# Editing an antibody Fv against a HicB family antitoxin

The target is a bacterial type II toxin-antitoxin system HicB family antitoxin, or possibly one domain of it.

Target sequence (residues named without a prefix): MNLIIEIEQEEDGRWIAEVPDIPGALAYGHTREEAIARVKALSLRVIAERMENGEAVPEMNDVFSVTA

Starting Fv (heavy chain H: and light chain L:, each numbered sequentially): VH: EVQLVESGGGLVQPGGSLRLSCAASGFYFGTSQIHWVRQAPGKGLEWVASIIPVAGTSYYADSVKGRFTISADTSKNTAYLQMNSLRAEDTAVYYCARFNYERVGGKYVPKSYWGQGTLVTVSS VL: DIQMTQSPSSLSASVGDRVTITCRASQDIYDHLAWYQQKPGKAPKLLIYSASSLQSGVPSRFSGSRSGTDFTLTISSLQPEDFATYYCQQDDFDSLIITFGQGTKVEIK

This is the structural model for those sequences.
């Protein structure tokens, strides 16, 4: 799984980061690193919520292995 | 189309409880900022509480802290306001609102969308 | 906390008048200010965002401006449908806390 982060600095000096493939995954930070960290965390919470609601998340199929 | 529909208002005695609901549609609920804003009869707008549903991060106005709890159920696209220990001063129309950034002309701009409100009356 | 001081609390004007409403922030909020219109029995309606940007579908007679911590909503030629109460609102969505001004009731003579 490879999720793309798009990031830019706004005129007021804040950084805004977005993960286009994850709905509503948009976060501000006071630094570039903070915005990236926040949008990653938000994206993972969205993925976790989809799993808990019974949705298929094929992007995560190869992240975990189940032993037979 | 963004829609927010409040329900659960009514008449309640002081010290009582009510739970308000805000049913959301037309946008991704999980990452939205969902707010409750109230307006007492003849008075201005007062912010009450906010939440980001998937994060559970919530904030409260001092006037309601300890008495009100905001929550969200992402499987139902619904936010809630549990109001306990109600006082006459809590009498108001309660609005549910979504505050989020939208991309307009290559920049992210803050926007808000509001429901029609639900009336809570706290009276003996 | 940031306080928003809005003035006047009410005003009366005739159709066609130029109306101005001001809002002062207690500290620098950049352009993080919105203006709302509220008619009796209705939810607030967003007019202006980011201090001066006109929301889609809002008539061009509405405009917003900023000078430092002073913000102004202007209605260039008041119409009968502009009878309403107007609020300024500050937020920086990062904190999830928002603040409203006290409101300005605009009455048509």
């Amino acid at each position: 799984m490879n999720l793309i982060i798009e990031i830019e600095q706004e005129e007021d000096g804040r950084w805004i980061a977005e993960v286009p493939d994850i709905p509503g995954a948009l976060a501000y930070g006071h630094t570039r690193e903070e915005a990236i960290a926040r949008v990653k965390a938000l994206s993972l919470r969205v993925i976790a919520e989809r799993m808990e609601n019974g949705e298929a998340v094929p992007e995560m199929n190869d992240v975990f292995s189940v032993t037979a | 189309e963004v829609q927010l529909v409040e329900s659960g208002g009514g008449l309640v005695q002081p010290g009582g409880s009510l739970r308000l609901s805000c049913a959301a549609s037309g946008f991704y609920f999980g990452t939205s900022q969902i707010h409750w804003v109230r307006q007492a009869p003849g008075k201005g707008l007062e912010w009450v509480a906010s939440i980001i549903p998937v994060a559970g991060t919530s904030y409260y106005a001092d006037s309601v802290k300890g008495r009100f709890t905001i929550s969200a159920d992402t499987s139902k696209n619904t936010a809630y306001l549990q109001m306990n220990s109600l006082r006459a001063e809590d009498t108001a129309v309660y609005y549910c609102a979504r505050f989020n950034y939208e991309r307009v002309g290559g920049k992210y701009v803050p926007k808000s969308y509001w429901g029609q409100g639900t009336l809570v009356t706290v009276s003996s | 906390d940031i306080q928003m001081t809005q003035s006047p609390s009410s005003l009366s004007a005739s159709v066609g008048d130029r109306v101005t409403i001001t809002c002062r922030a207690s500290q620098d909020i950049y352009d993080h200010l919105a203006w709302y219109q509220q008619k009796p029995g209705k939810a607030p309606k967003l007019l202006i965002y980011s201090a001066s940007s006109l929301q889609s579908g809002v008539p061009s007679r509405f405009s917003g401006s900023r000078s430092g911590t002073d913000f102004t909503l202007t209605i260039s030629s008041l119409q009968p449908e502009d009878f309403a109460t107007y609020y300024c609102q500050q937020d920086d969505f990062d904190s999830l806390i928002i603040t409203f001004g006290q409101g300005t009731k605009v009455e048509i003579k």

The structures and binding changes are computed rather than measured, with each outcome reflecting how a structure prediction model judges that mutant's interface.

## 1. H:T31->P

H:T31, in CDR-H1, rests against G24 and L42 and hydrogen-bonds to the backbone of G24. Proline here is expected to enhance affinity, and this mutant replaces the starting design as the reference.

H:P31 gives up the hydrogen bond but keeps both neighbors and adds V46. H:V54 also gains contact with V46, while H:Y28 loses it. A compact nonpolar ring probably suits this hydrophobic patch better than a hydroxyl does, and it may also stiffen the loop.

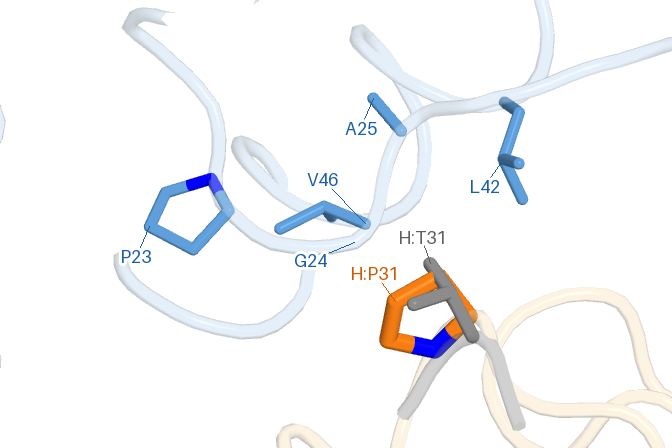
H:T31->P near G24, L42 and V46, with the old side chain in gray, the new one in orange and target residues in blue. Here and below, any dashes link polar atoms that lie close in one sampled model; the text goes by what most predictions agree on, which may be fewer bonds.

## 2. H:V54->H

H:V54, in CDR-H2, lies against R45, V46 and E49 on a target helix. With histidine in its place, the mutant is predicted to bind far more weakly.

The model cannot place this Fv reliably, so there are no new contacts to interpret. A polar ring may simply be too large for the space valine fills.

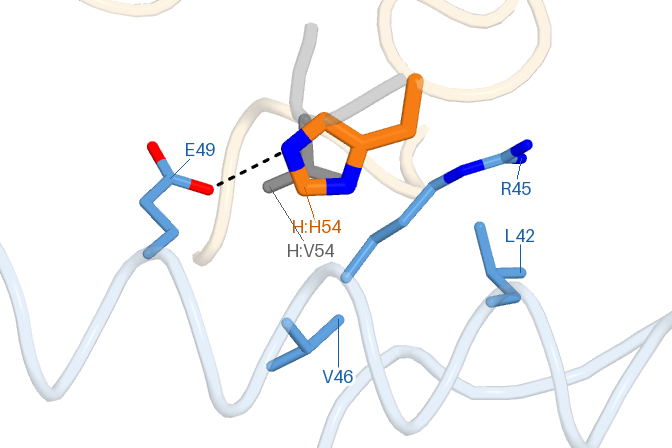
H:V54->H beside L42, R45, V46 and E49.

## 3. H:V54->M

Methionine offers a flexible, nonpolar replacement for the same valine next to R45, V46 and E49. It comes out far behind the reference in the prediction.

Again, no dependable binding arrangement emerges. Hydrophobicity alone appears insufficient, which suggests that valine's short, branched shape matters.

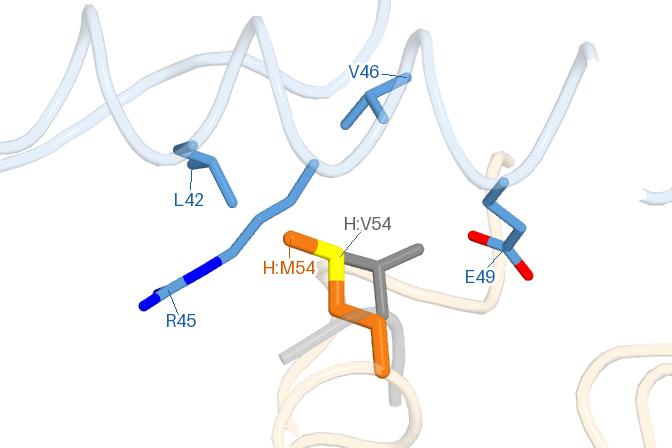
H:V54->M with L42, R45, V46 and E49 around it.

## 4. H:Y28->W/H:V54->K

In the reference, H:Y28 of CDR-H1 touches P23, and H:V54 meets R45, V46 and E49. Changing both is predicted to be severely damaging.

The placement of the Fv is too uncertain to assign contacts. Lysine could in principle pair with E49, but it is long and would also approach the positive R45. The earlier results make H:V54->K the likelier culprit, although this mutant cannot separate it from the tryptophan edit.

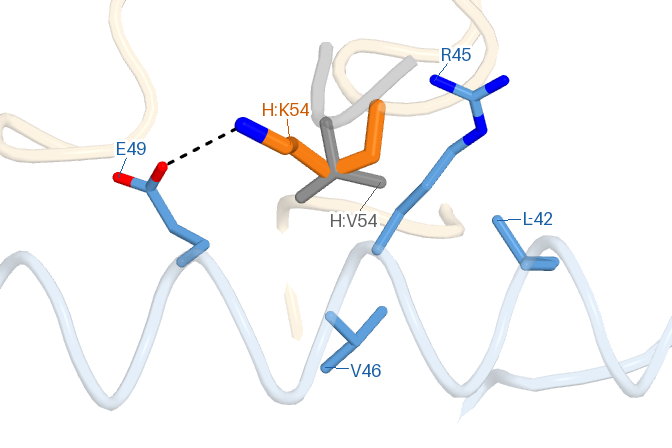
The H:V54->K edit near L42, R45, V46 and E49.

## 5. H:Y108->E

H:Y108, in CDR-H3, spreads across E8, I16, E18 and L26 on the target's sheet and hydrogen-bonds to E18. Glutamate is expected to reduce affinity, so the tyrosine stays.

H:E108 still reaches I16 and L26, but it loses the hydrogen bond and sets a negative charge beside E18. H:R103 forms new salt bridges with E6 and E18, evidently without making up the difference. Tyrosine seems suited to this mixed surface because its ring covers nonpolar residues while its hydroxyl serves an acidic one.

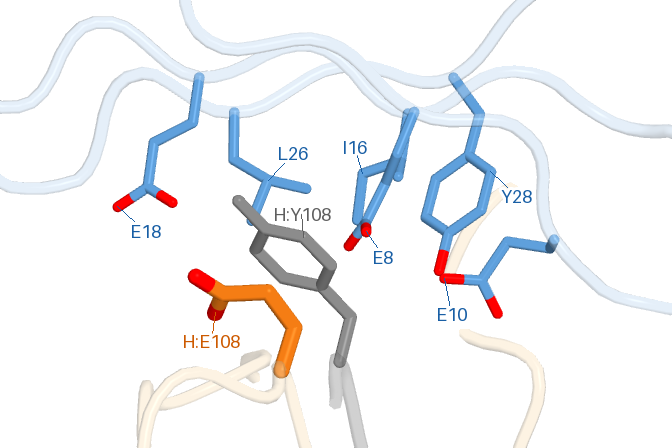
H:Y108->E among E8, I16, E18 and L26.

## 6. H:V54->E

This edit puts an acid where H:V54 contacts R45, V46 and E49. The mutant ranks far worse than the reference.

No trustworthy pose is found, despite the possibility of pairing with R45. Aromatic, nonpolar and charged replacements have now all fared badly. Each is larger than valine, so a tight limit on size or shape is the simplest inference.

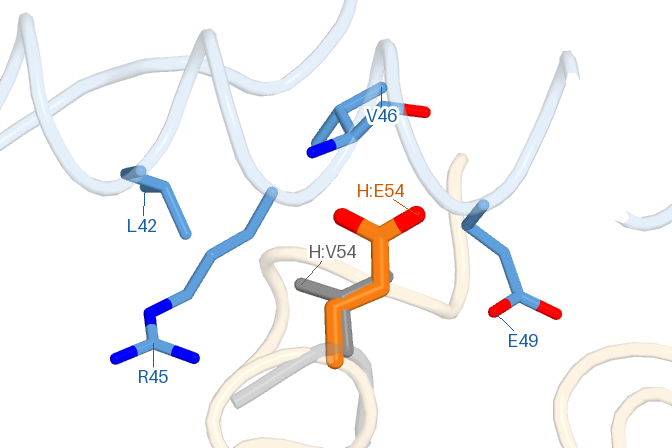
H:V54->E, laid onto the earlier design's pose, beside L42, R45, V46 and E49.

## 7. L:D31->H

L:D31, in CDR-L1, sits close to D12, pairing negative with negative. Histidine is predicted to be tolerated, with no real gain, and the reference is unchanged.

L:H31 removes the like-charge pairing, touches E11 and hydrogen-bonds to it. That looks favorable, and the contacts do not explain the flat outcome. Solvent exposure may mute both the old repulsion and the new bond.

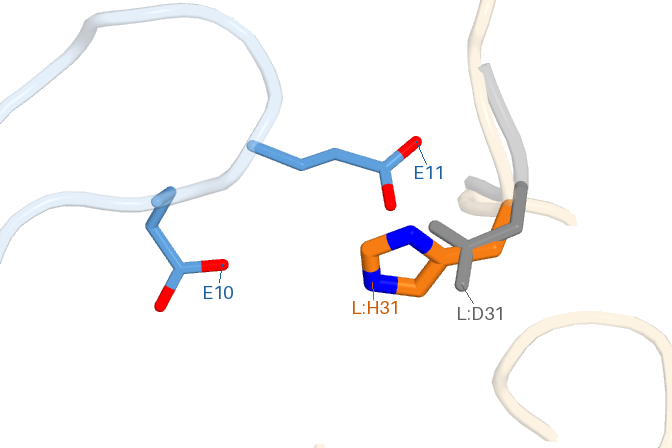
L:D31->H near E10 and E11, with the old binder laid onto the new pose.

## 8. L:D92->N

L:D92, in CDR-L3, forms a salt bridge with R14. Its uncharged counterpart, asparagine, ranks about level with the reference and is not carried forward.

L:N92 has no consistent contact with the target, and H:Y101 also loses touch with L26. The salt bridge therefore seems to contribute little, perhaps because water solvates these charges about as well as they satisfy each other.

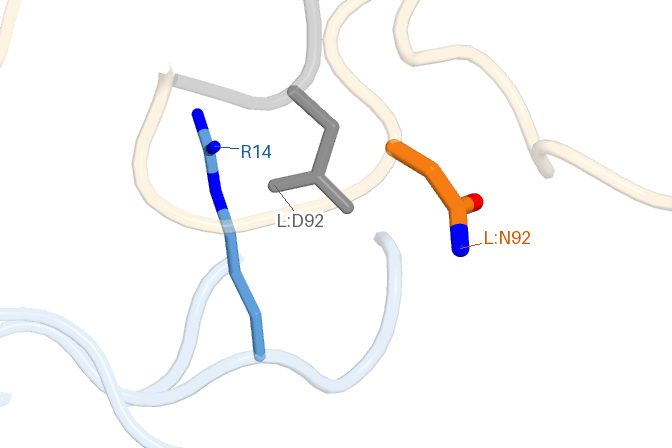
L:D92->N next to R14.

## 9. L:D94->K

In the reference, L:D94 of CDR-L3 leans on the target's Y28. Reversing its charge leaves predicted affinity essentially unchanged, and aspartate is retained.

L:K94 keeps Y28, extends to R14 and I16, and forms a salt bridge with E10. It also brings its positive charge near R14. Attraction and repulsion may cancel, so a larger footprint need not mean a better interface.

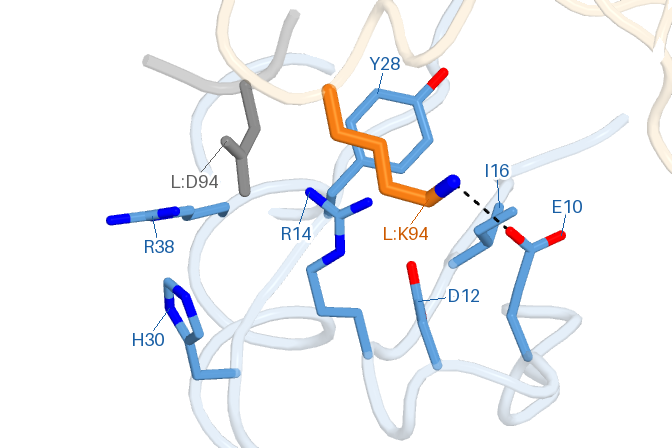
L:D94->K among E10, R14, I16 and Y28.

## 10. H:A55->E/L:Y30->F

H:A55, in CDR-H2, touches R45, while L:Y30, in CDR-L1, has no persistent target contact in the reference. The pair is predicted to be advantageous, and both edits enter the new reference.

H:E55 lies along L42 as well as R45, and L:F30 meets E11. No salt bridge to R45 appears, so glutamate may contribute mainly through the carbon portion of its side chain. Dropping the tyrosine hydroxyl could also let the ring settle against the target loop. Neither edit can be credited on its own.

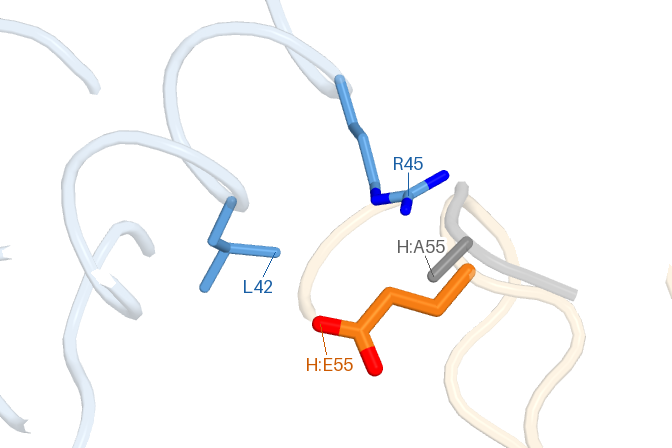
The H:A55->E edit beside L42 and R45.

## 11. L:H32->E

L:H32, in CDR-L1, only grazes D12 and R14. The glutamate mutant comes out behind in the prediction and is set aside.

L:E32 neither pairs with R14 nor holds any other target contact. An acid may be unwelcome near D12, whereas histidine can donate or accept hydrogen bonds between oppositely charged neighbors. The original contacts are faint, so this explanation is tentative.

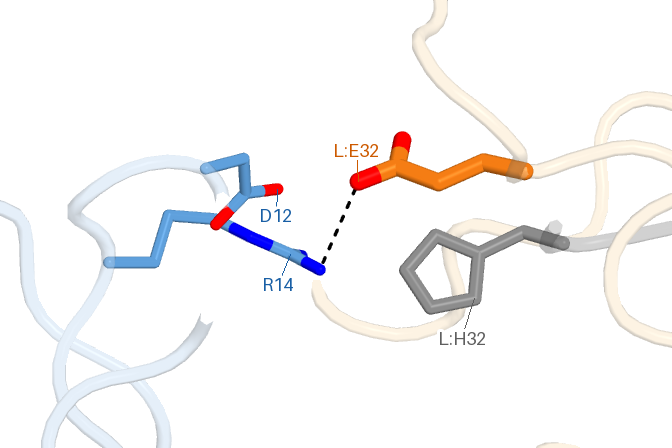
L:H32->E near D12 and R14.

## 12. H:E55->W

H:E55 rests on L42 and R45. With tryptophan there, the Fv is predicted to bind more weakly than the reference.

H:W55 keeps both contacts and adds A41, so lost contacts cannot account for the result. The broad, rigid ring may fit the helix less comfortably than a slender chain that can bend.

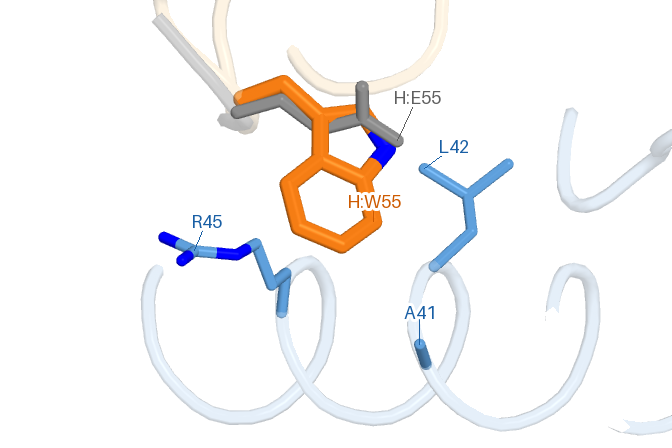
H:E55->W against A41, L42 and R45.

## 13. H:P31->T/L:F30->S

H:P31 covers G24, L42 and V46, and L:F30 touches E11. Restoring the threonine while shrinking the phenylalanine to serine is expected to reduce affinity sharply.

H:T31 recovers its hydrogen bond to the G24 backbone but loses V46, which H:Y28 picks up again. L:S30 merely brushes D12, and H:Y108 loses E8. The first mutant suggests that removing proline explains part of the drop. Losing the aromatic ring may add to it, but that share is not isolated.

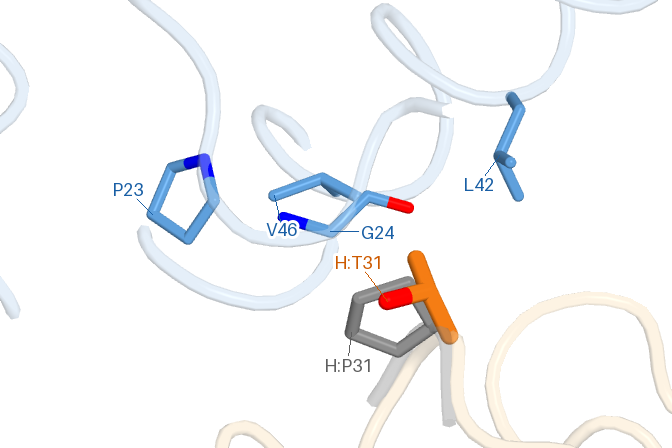
The H:P31->T edit near P23, G24, L42 and V46.

## 14. H:Y101->L

H:Y101, in CDR-H3, sits on L26 and Y28 of the target's sheet. The leucine mutant is predicted to bind more tightly and becomes the reference.

H:L101 holds the same partners, and L:D92 gains a backbone hydrogen bond with R14. This patch evidently does not require an aromatic ring from the binder. A smaller hydrophobic side chain may fit more snugly and let the nearby light-chain loop settle.

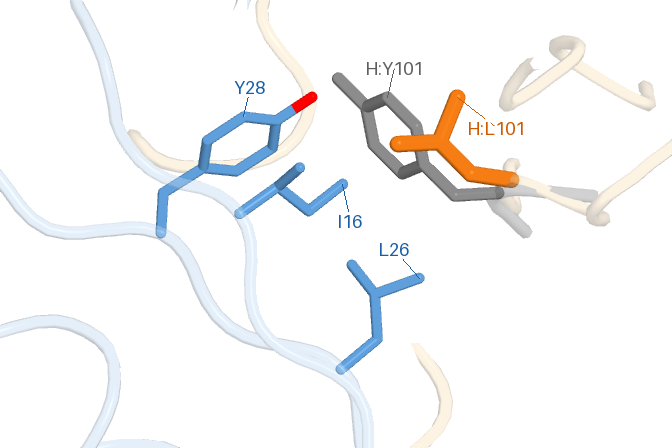
H:Y101->L over I16, L26 and Y28.

## 15. H:E55->K

This edit reverses the charge of H:E55 where it meets L42 and R45. The prediction shows no appreciable difference, so glutamate remains.

H:K55 lies against the same residues. If attraction to R45 were important, lysine should have been costly. Together with the tryptophan result, this points to a slim, flexible side chain mattering more than its charge.

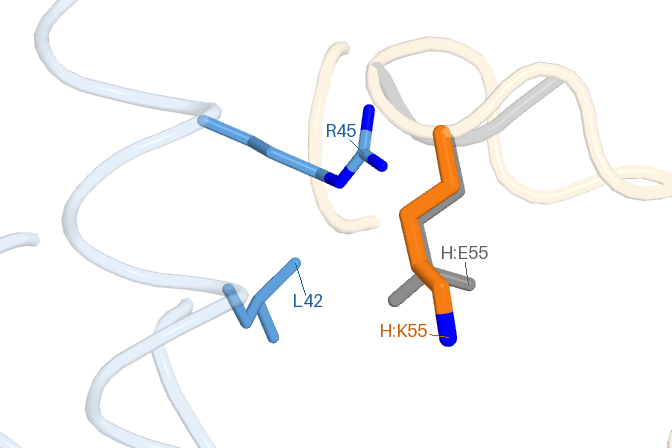
H:E55->K alongside L42 and R45.

## 16. H:Y28->L/L:F93->L

H:Y28 contacts P23, and L:F93, in CDR-L3, lightly touches the target's Y28. Replacing both rings with leucine ranks far worse, and neither edit is kept.

H:L28 still reaches P23, but L:L93 has no stable target contact. The bonding around R14 shifts: its hydrogen bond with L:H32 and backbone hydrogen bond with L:D92 disappear, while L:D92 and L:D94 form salt bridges to it. The rings may help hold their loops in shape, and the new charge pairs apparently do not compensate. Which edit matters more is unresolved.

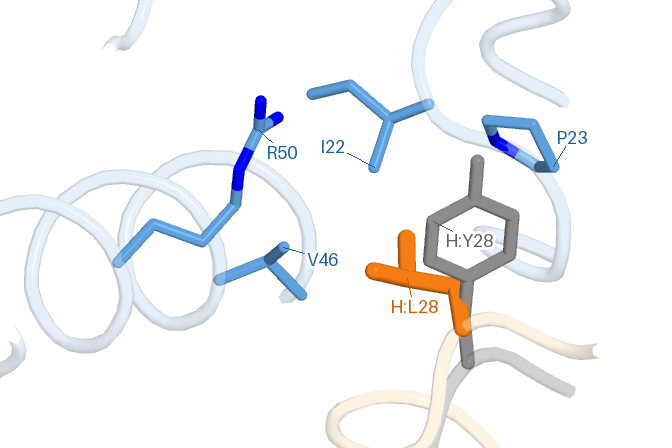
The H:Y28->L edit near I22, P23, V46 and R50.

## The final design and what the target favors

The best design is mutant 14, carrying H:T31->P/H:A55->E/H:Y101->L/L:Y30->F. It ranks far better than the start in the prediction, and its interface is modelled with confidence.

Final sequence: VH: EVQLVESGGGLVQPGGSLRLSCAASGFYFGPSQIHWVRQAPGKGLEWVASIIPVEGTSYYADSVKGRFTISADTSKNTAYLQMNSLRAEDTAVYYCARFNLERVGGKYVPKSYWGQGTLVTVSS VL: DIQMTQSPSSLSASVGDRVTITCRASQDIFDHLAWYQQKPGKAPKLLIYSASSLQSGVPSRFSGSRSGTDFTLTISSLQPEDFATYYCQQDDFDSLIITFGQGTKVEIK

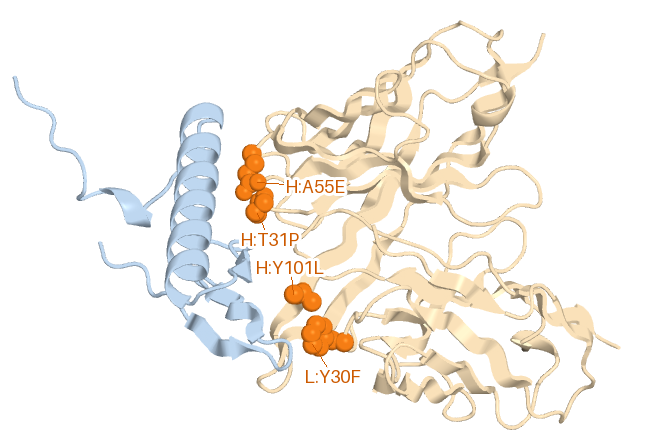
The whole final complex, with the target in pale blue, the binder in pale orange and side chains that differ from the start as orange spheres.

On the target's helix and neighboring loop, the predictions favor compact nonpolar residues: H:P31 against G24, L42 and V46, and H:V54 against R45, V46 and E49. Position H:55 accepts a flexible chain of either charge. H:Y28 on P23 is worth preserving, though it was changed only in combination. The framework residue H:T74 hydrogen-bonds to E49 and remains untested.

On the sheet, they favor leucine at H:101 over L26 and Y28, and tyrosine at H:108 to cover I16 and L26 while bonding to E18. H:R103, also untested, forms a salt bridge with E8.

In the light chain, they favor keeping L:H32, which hydrogen-bonds to D12 and R14 in the final model. With less certainty, they also favor rings at L:93 and at L:30, where phenylalanine now rests on D12. L:D92 makes a backbone hydrogen bond with R14, and L:D94 touches Y28 and pairs with R38. Even so, the charge changes tried at L:31, L:92 and L:94 made little predicted difference.

The predictions argue against larger residues at H:54, tryptophan at H:55, and glutamate at H:108 or L:32. Across these mutants, a close fit to the target's nonpolar patches appears to count for more than added salt bridges.